The target is ImmR, a helix-turn-helix transcriptional regulator from Lachnospiraceae.

Target sequence: MKDGLLGDTIRQARMDNKMTQEQLAEAINISPTHMKHIESEHRKPSVDVLFSLADVLSFSMDAMLMETQSTDHAKRVNEINLLMNKCTDEELDIFLAALRELMKQKR

The site is mostly helical. The target's V47, L50, F51 and A54 form a hydrophobic patch that extends toward F59, L5 and L6, with the charged E41, K44, D48 and D55 around it. The binder is a 70-residue, three-helix minibinder that meets this surface with its first two helices.

Starting design: SPFIEFVEEFVRKFREYKAAGASLRARRSLVVAYLLAVGLWLESLAPYEGEETLRSLEDYAKRRIAEAVQ

Predicted complex (target, then binder):
């Protein structure tokens, strides 16, 4: 489900860390109501909240999100963009070569 | 605009976080969270903005984080 992806990602990371919403809210210095609204996507997390969540929860959710959305072309393109932005020039050359080979097969 | 302020504040803090020695895993996770938050922002703007404007804002957000990752 595209709606609630950020909220679901945060909730799952919280549960993986064995924390209640109240415990997480206290750890990142926001109210429990604010935490509930972030997980339900009634409220957009601020920059400070996003960084606090990363510190407390040690986010590593991108692989899980990409697996659950593997049928969506746009999400795969977003994943490719993310990975390319972190690559060295050498890694980009390898990736582009592989992509070009795949595009030949689509003729 | 509040969207542009969000993007610029995130990018600034991301550069500080990277400079402080944050791991590649932590930085990758933050970029994923950022892109999901951008999507949420754009959904909230969709009733009020045209498609061309939404695309421009999305492109801006992607460019800014890409520059920060380098």
């Amino acid at each position: 489900m595209k709606d609630g992806l950020l909220g679901d990602t945060i909730r799952q990371a919280r549960m993986d860390n064995k924390m209640t919403q109240e415990q997480l809210a206290e750890a990142i210095n926001i109210s429990p109501t604010h935490m509930k609204h972030i997980e339900s996507e009634h409220r957009k997390p601020s920059v400070d909240v996003l960084f606090s969540l990363a510190d407390v929860l040690s986010f590593s959710m991108d692989a899980m999100l990409m697996e659950t959305q593997s049928t969506d072309h746009a999400k795969r393109v977003n994943e490719i963009n993310l990975l390319m932005n972190k690559c060295t020039d050498e890694e980009l050359d390898i990736f582009l070569a592989a992509l070009r080979e795949l595009m030949k097969q689509k003729r | 605009s509040p969207f542009i302020e969000f993007v610029e504040e995130f990018v600034r803090k991301f550069r500080e976080y990277k400079a402080a020695g944050a791991s590649l895993r932590a930085r990758r996770s933050l970029v994923v969270a950022y892109l999901l938050a951008v999507g949420l922002w754009l959904e909230s703007l969709a009733p009020y903005e045209g498609e061309e404007t939404l695309r421009s804002l999305e492109d801006y957000a992607k460019r800014r984080i890409a520059e920060a990752v380098q």

All structures and changes in binding described here come from computation, and none has been checked by experiment. Each round is compared with the reference, the best design up to that point, and its mutations carry forward only if it ranks better.

## Round 1: F6L

F6L ranks far worse than the starting design. On binder helix 1, F6 rests against the target's V47 and L50, and the leucine variant has no reliably modelled pose. Leucine is still hydrophobic, so the ring's size or shape probably matters.

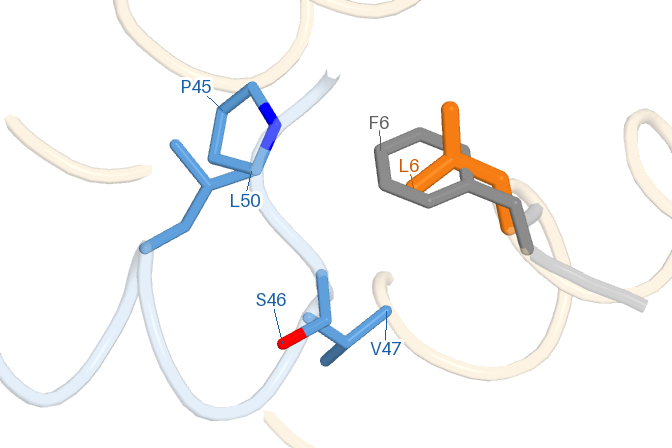
F6L on the earlier pose near target V47 and L50, with the old side chain gray, the new one orange and target residues blue. Throughout, dashed lines are the polar contacts of just the one model drawn; the text goes by what most predictions agree on, which may be fewer bonds.

## Round 2: K13V

K13V makes a much poorer predicted binder. The helix 1 lysine lies along target V47 and F51 and forms a salt bridge with D48. Valine has neither that reach nor that charge, which may be why the variant cannot be placed with confidence.

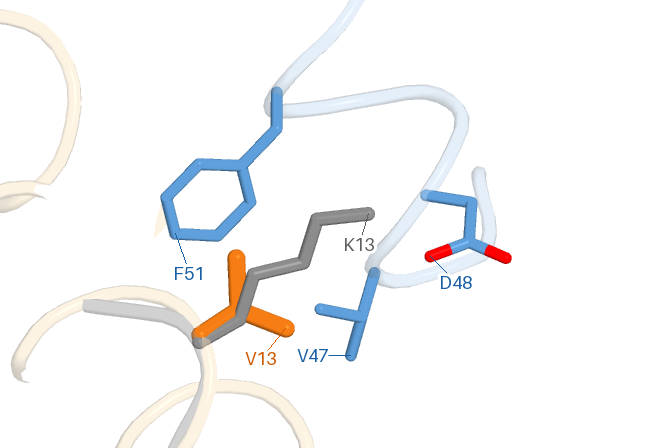
K13V on the earlier pose, beside target V47, D48 and F51.

## Round 3: K13W/R27E

The pair K13W/R27E ranks far worse. Tryptophan cannot keep the salt bridge to target D48, and no dependable pose emerges. Binder R27, on helix 2, has no lasting target contact to lose, so K13W is the likelier cause, though it is not tested alone.

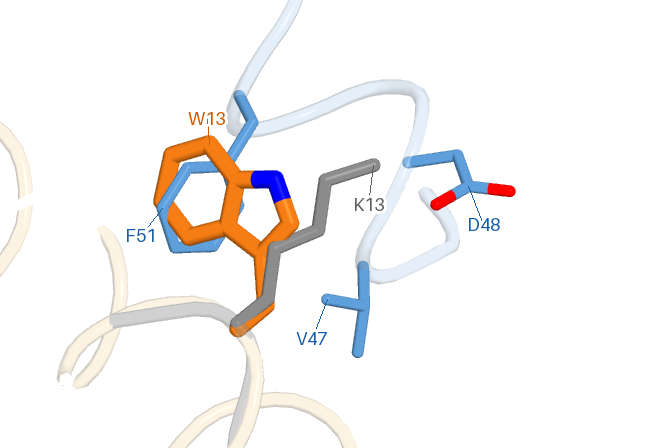
K13W overlaid on the earlier pose, with target V47, D48 and F51.

## Round 4: R27E/L40M

With R27E/L40M the ranking is essentially unchanged. On helix 2, methionine keeps the leucine's contacts with target E41 and K44 and adds L6 as the pose shifts, with no evident benefit. Binder position 27 still makes no steady contact, and the tolerance of R27E here supports suspecting K13W in round 3.

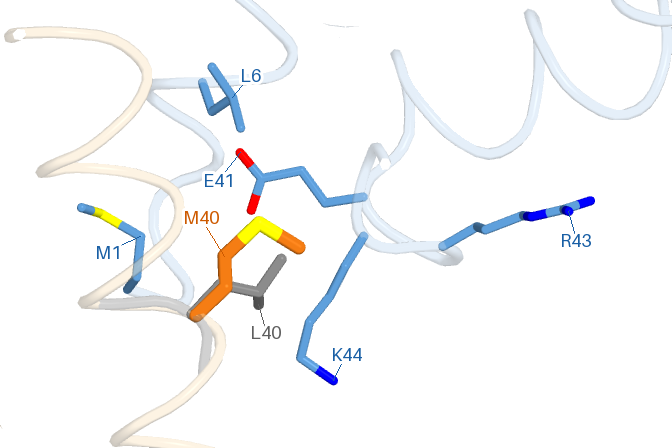
L40M near target L6, E41 and K44, with the old binder laid onto the new pose.

## Round 5: F6S

F6S is a poorer predicted binder. A small, polar serine is ill suited to covering target V47 and L50 as the ring does, and the pose becomes uncertain. The contacts do not explain why the drop is milder than with leucine.

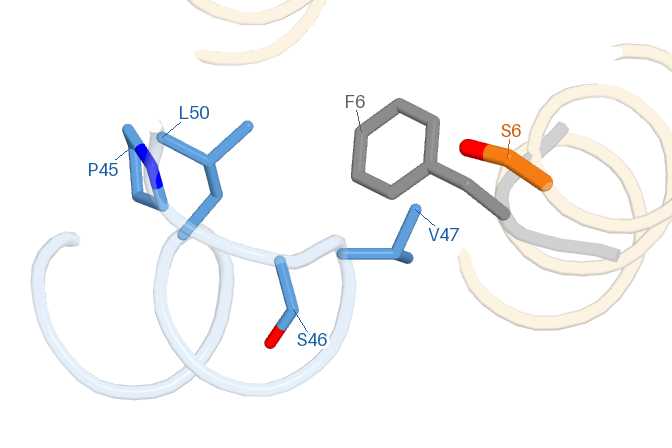
F6S beside target P45, S46, V47 and L50.

## Round 6: A26L/V69S

A26L/V69S ranks far better and becomes the reference. Neither original residue touches the target steadily. In the shifted pose, L26 on helix 2 reaches target A54, while S69 on helix 3 still has no regular partner. Extra hydrophobic cover at the edge of the patch is a plausible reason, but neither mutation is tested separately.

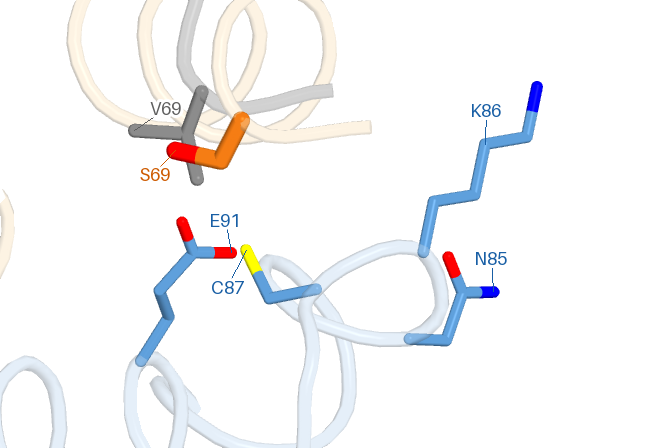
V69S, with target N85, K86, C87 and E91.

## Round 7: F6A/E58Y

Against the new reference, F6A/E58Y ranks far worse. Alanine removes the ring that meets target V47 and L50, and no trustworthy pose remains. Binder E58, on helix 3, has no steady contact beforehand. The result fits the other F6 losses, although E58Y may contribute.

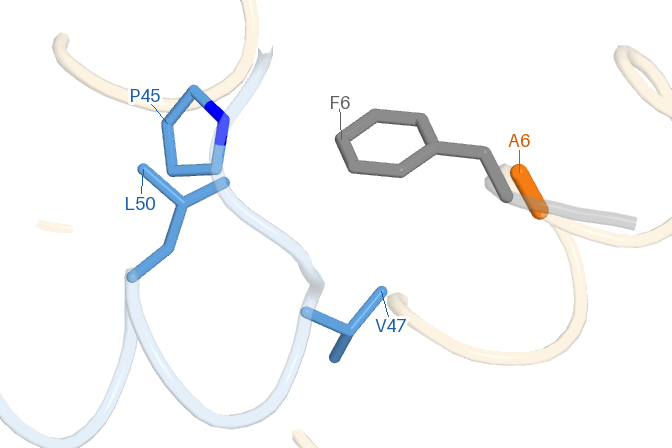
F6A on the earlier pose, near target P45, V47 and L50.

## Round 8: R28I/L30H

R28I/L30H gives a much poorer predicted binder. In the reference, helix 2 uses R28 for a salt bridge to target D62 and L30 to contact target F51 and A54. The variant has no clear placement. The lost charge, a polar ring on the hydrophobic patch, or both could be responsible.

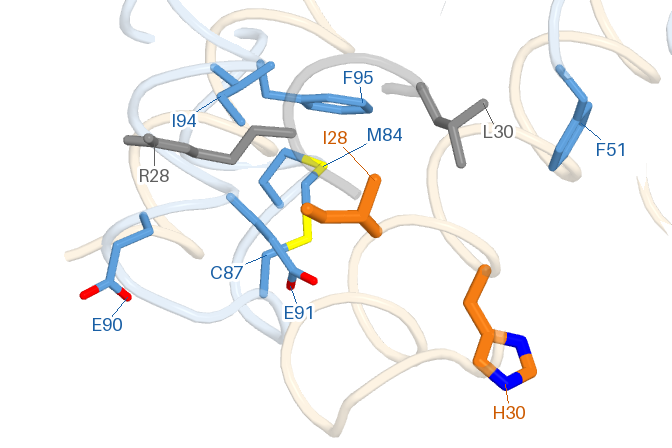
R28I/L30H on the earlier pose, with target residues including F51, E90, E91 and I94.

## Round 9: S44Y

S44Y ranks far worse. The binder's S44, on helix 2, only grazes the target's K44, yet with tyrosine the complex is no longer modelled confidently. Losing so slight a contact explains little, and the ring may simply lack room.

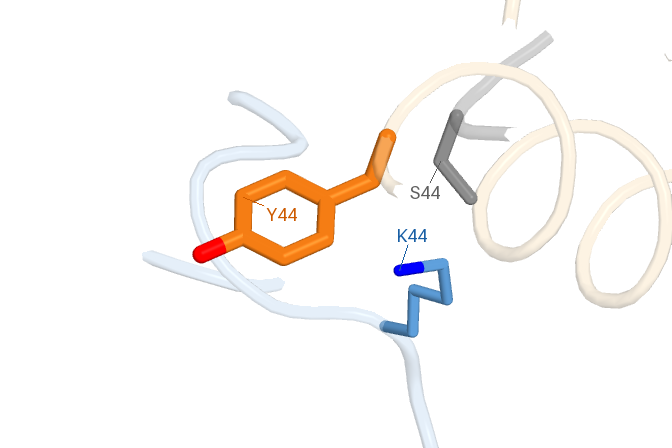
S44Y on the earlier pose, next to target K44.

## Round 10: L40S

L40S is a better predicted binder and joins A26L/V69S in the reference. Leucine sits against the charged target residues E41 and K44, whereas serine hydrogen-bonds to E41 and touches L6. A hydroxyl seems to suit this polar rim better than leucine or methionine. The binder also takes a different pose, so the gain may not be purely local.

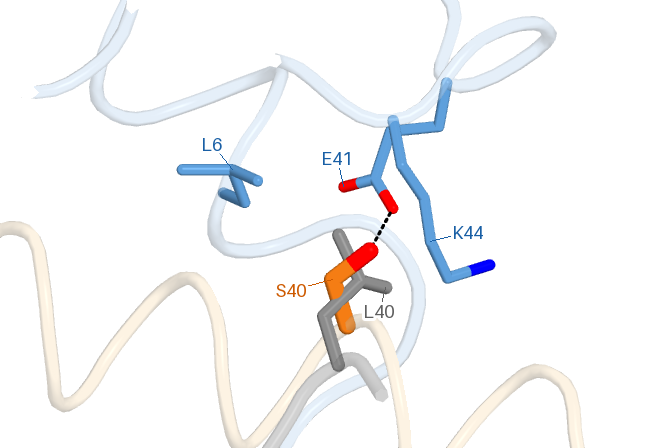
L40S with target L6, E41 and K44, the old binder laid onto the new pose.

## Round 11: K13R/E43A

Together, K13R/E43A rank far worse. Arginine keeps the salt bridge to target D48 and the contact with F51 but loses V47. On helix 2, alanine removes an acidic group near target D3 and E41 and just brushes M1. As the pose shifts, binder A37 gains target L50 and binder R25 loses its bonds to target D55. Retaining the D48 bridge is evidently not enough here, but the two mutations' effects cannot be separated.

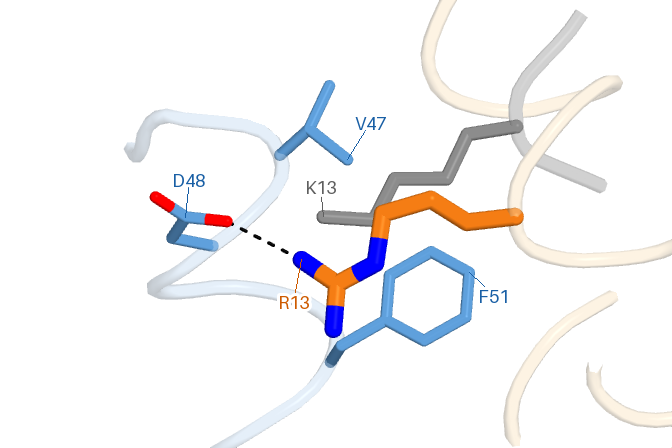
K13R beside target V47, D48 and F51.

## Round 12: K18L/L30G

K18L/L30G ranks level with the reference. Binder position 18 loses a faint contact with target D89, while glycine at 30 gives up target F51 and only skims A54. Binder F14 meets F51 in the shifted pose and may compensate. L30 thus looks dispensable in this setting, which suggests that round 8 reflects more than the removal of leucine.

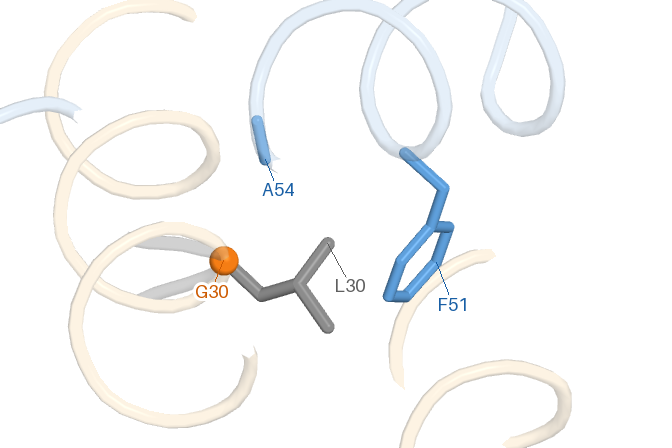
L30G with target F51 and A54.

## Round 13: Y34R

Y34R yields a much poorer predicted binder. The helix 2 tyrosine contacts target L99, outside the main patch, and the arginine variant has no reliable pose. A charge is probably unwelcome where an aromatic ring meets nonpolar surface.

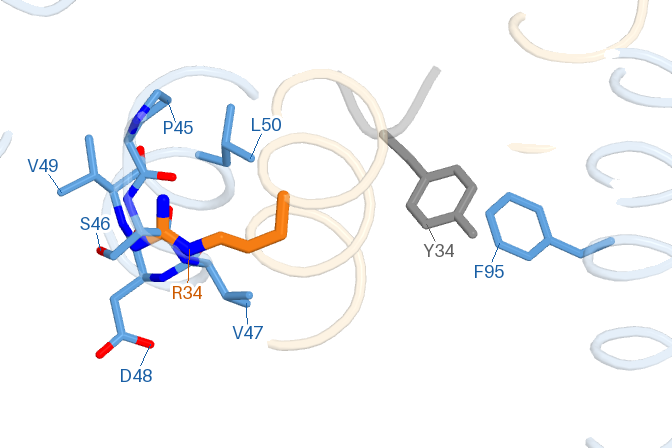
Y34R on the earlier pose, with target residues including V47, L50 and F95.

## Round 14: S29F

S29F ranks far worse. On helix 2, S29 hydrogen-bonds to the target backbone at A54 and F59 and nestles against A54 and S58. Phenylalanine cannot make those bonds and is likely too large for the space, consistent with the lack of a convincing pose.

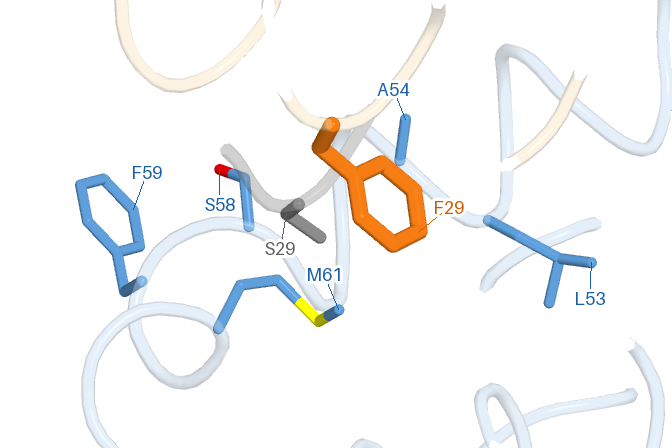
S29F among target L53, A54, S58, F59 and M61.

## Round 15: G39N

G39N leaves the ranking about where it is. The helix 2 glycine has no steady target contact, while asparagine reaches target V77. This addition lies outside the main site and brings no apparent advantage.

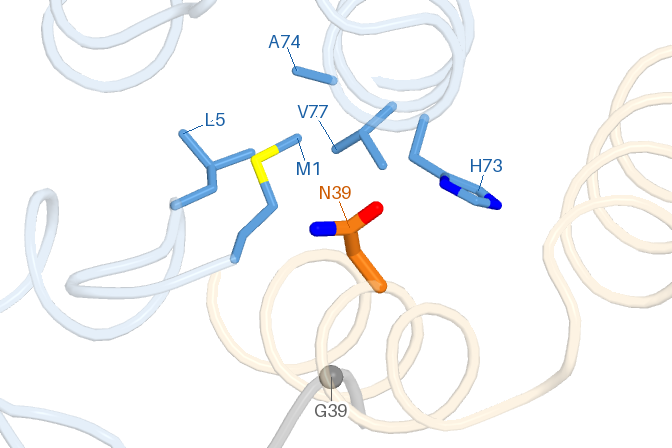
G39N near target M1, L5, H73, A74 and V77.

## Round 16: L42R

L42R is neither a better nor a poorer predicted binder. This helix 2 position has no persistent target contact with either side chain. Elsewhere, binder V7 and E8 meet target R100, and E8 forms a salt bridge with target K104, but these peripheral gains do not move the ranking.

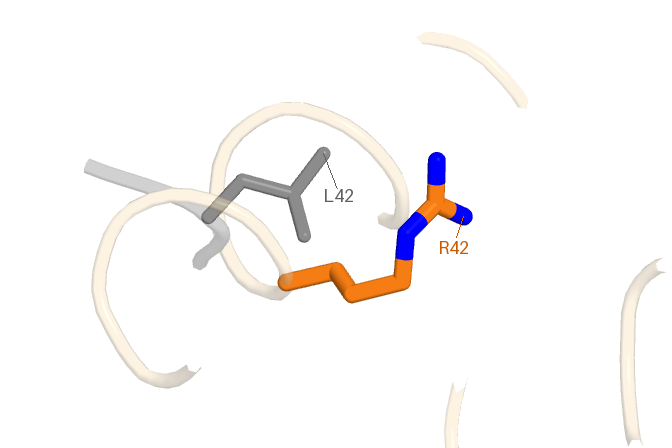
L42R with the old binder laid onto the new pose and no target residue close enough to draw.

## Round 17: R25P

R25P ranks better and is carried into the reference. Arginine makes a salt bridge and a backbone hydrogen bond with target D55, plus a hydrogen bond to S58. Proline makes no steady contact, so the contacts do not explain the gain. It might stabilize the beginning of helix 2 or favor the accompanying shift in pose.

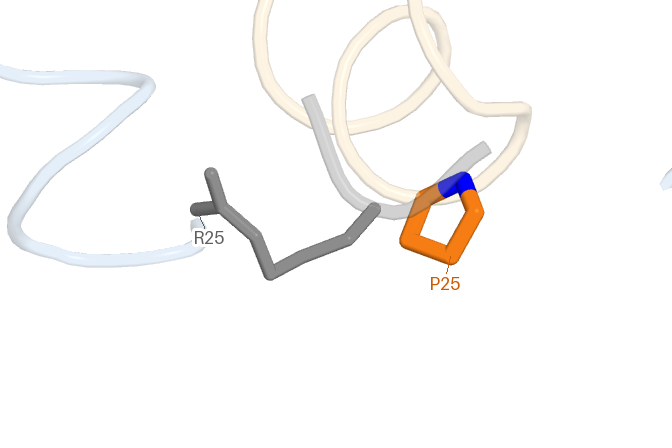
R25P with the old binder overlaid on the new pose and no target residue within drawing range.

## Round 18: S29Y/L54S

S29Y/L54S is a much poorer predicted binder. Tyrosine replaces the small serine bonded to the backbone of target A54 and F59, and the pose is no longer dependable. This resembles S29F. However, binder L54, on helix 3, could support the fold despite having no steady target contact, so either mutation may contribute.

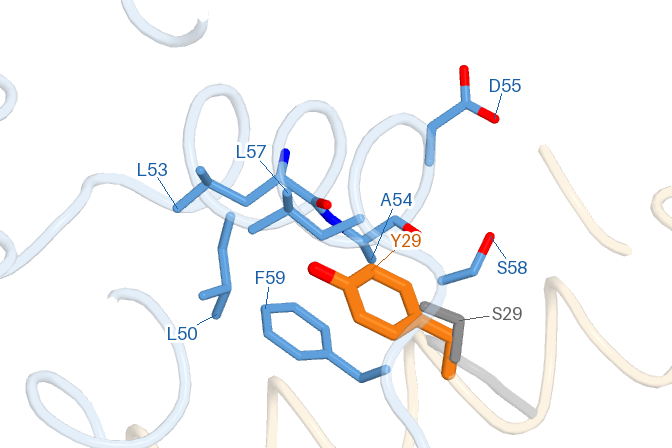
S29Y on the earlier pose, with target residues including A54, S58 and F59.

## Round 19: L35A/E43R

L35A/E43R ranks about the same, and the reference stands. On helix 2, position 35 has no regular target contact before or after, while arginine at 43 turns a like-charge pairing with target E41 into a salt bridge. As the pose shifts, binder S44 gains a hydrogen bond to target K44 and binder S40 loses its bonds to that lysine. These changes may cancel out.

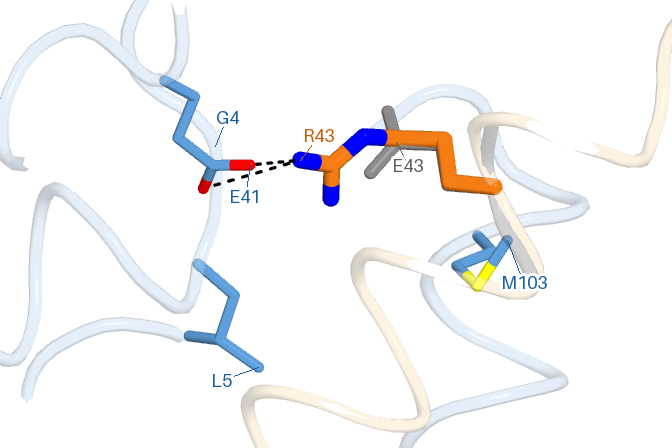
E43R near target G4, L5, E41 and M103, the old binder laid onto the new pose.

## The overall best design

The best design carries R25P/A26L/L40S/V69S. It ranks far better than the start, and its interface is modelled with confidence.

Final sequence: SPFIEFVEEFVRKFREYKAAGASLPLRRSLVVAYLLAVGSWLESLAPYEGEETLRSLEDYAKRRIAEASQ

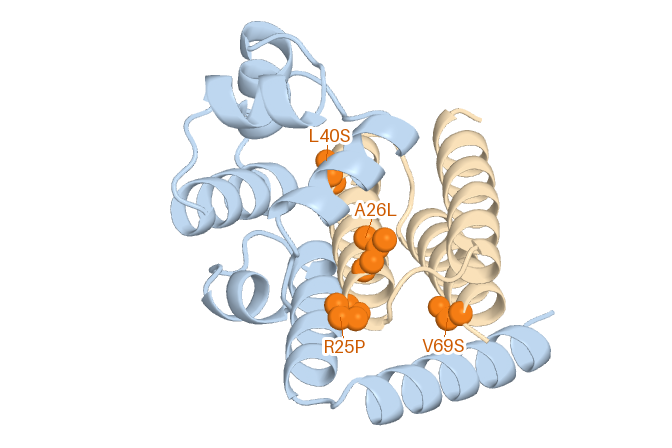
The final complex, with the target pale blue, the binder pale orange and side chains that differ from the start as orange spheres.

## What the target wants

On binder helix 1, the predictions favor phenylalanine at 6 over target V47 and L50, and lysine at 13, which both covers target V47 and F51 and pairs with D48. Binder F10, Y17, V32, A33, L36 and A37 extend the hydrophobic face, though no round tests them.

On helix 2, they favor serine at 29 to bond with the target backbone, and serine at 40 to bond with target E41 and K44. Tyrosine at 34 and proline at 25 are also worth keeping. So is leucine at 26, which ends up against target D55, although its gain is seen only together with V69S.

The predictions argue against smaller side chains at binder position 6, replacing K13, bulky rings at 29 or 44, and arginine at 34. Binder position 30 accepts glycine in one pairing but fares badly as histidine in another. Extra contacts around the periphery, even salt bridges, bring no clear gain in predicted binding in these variants.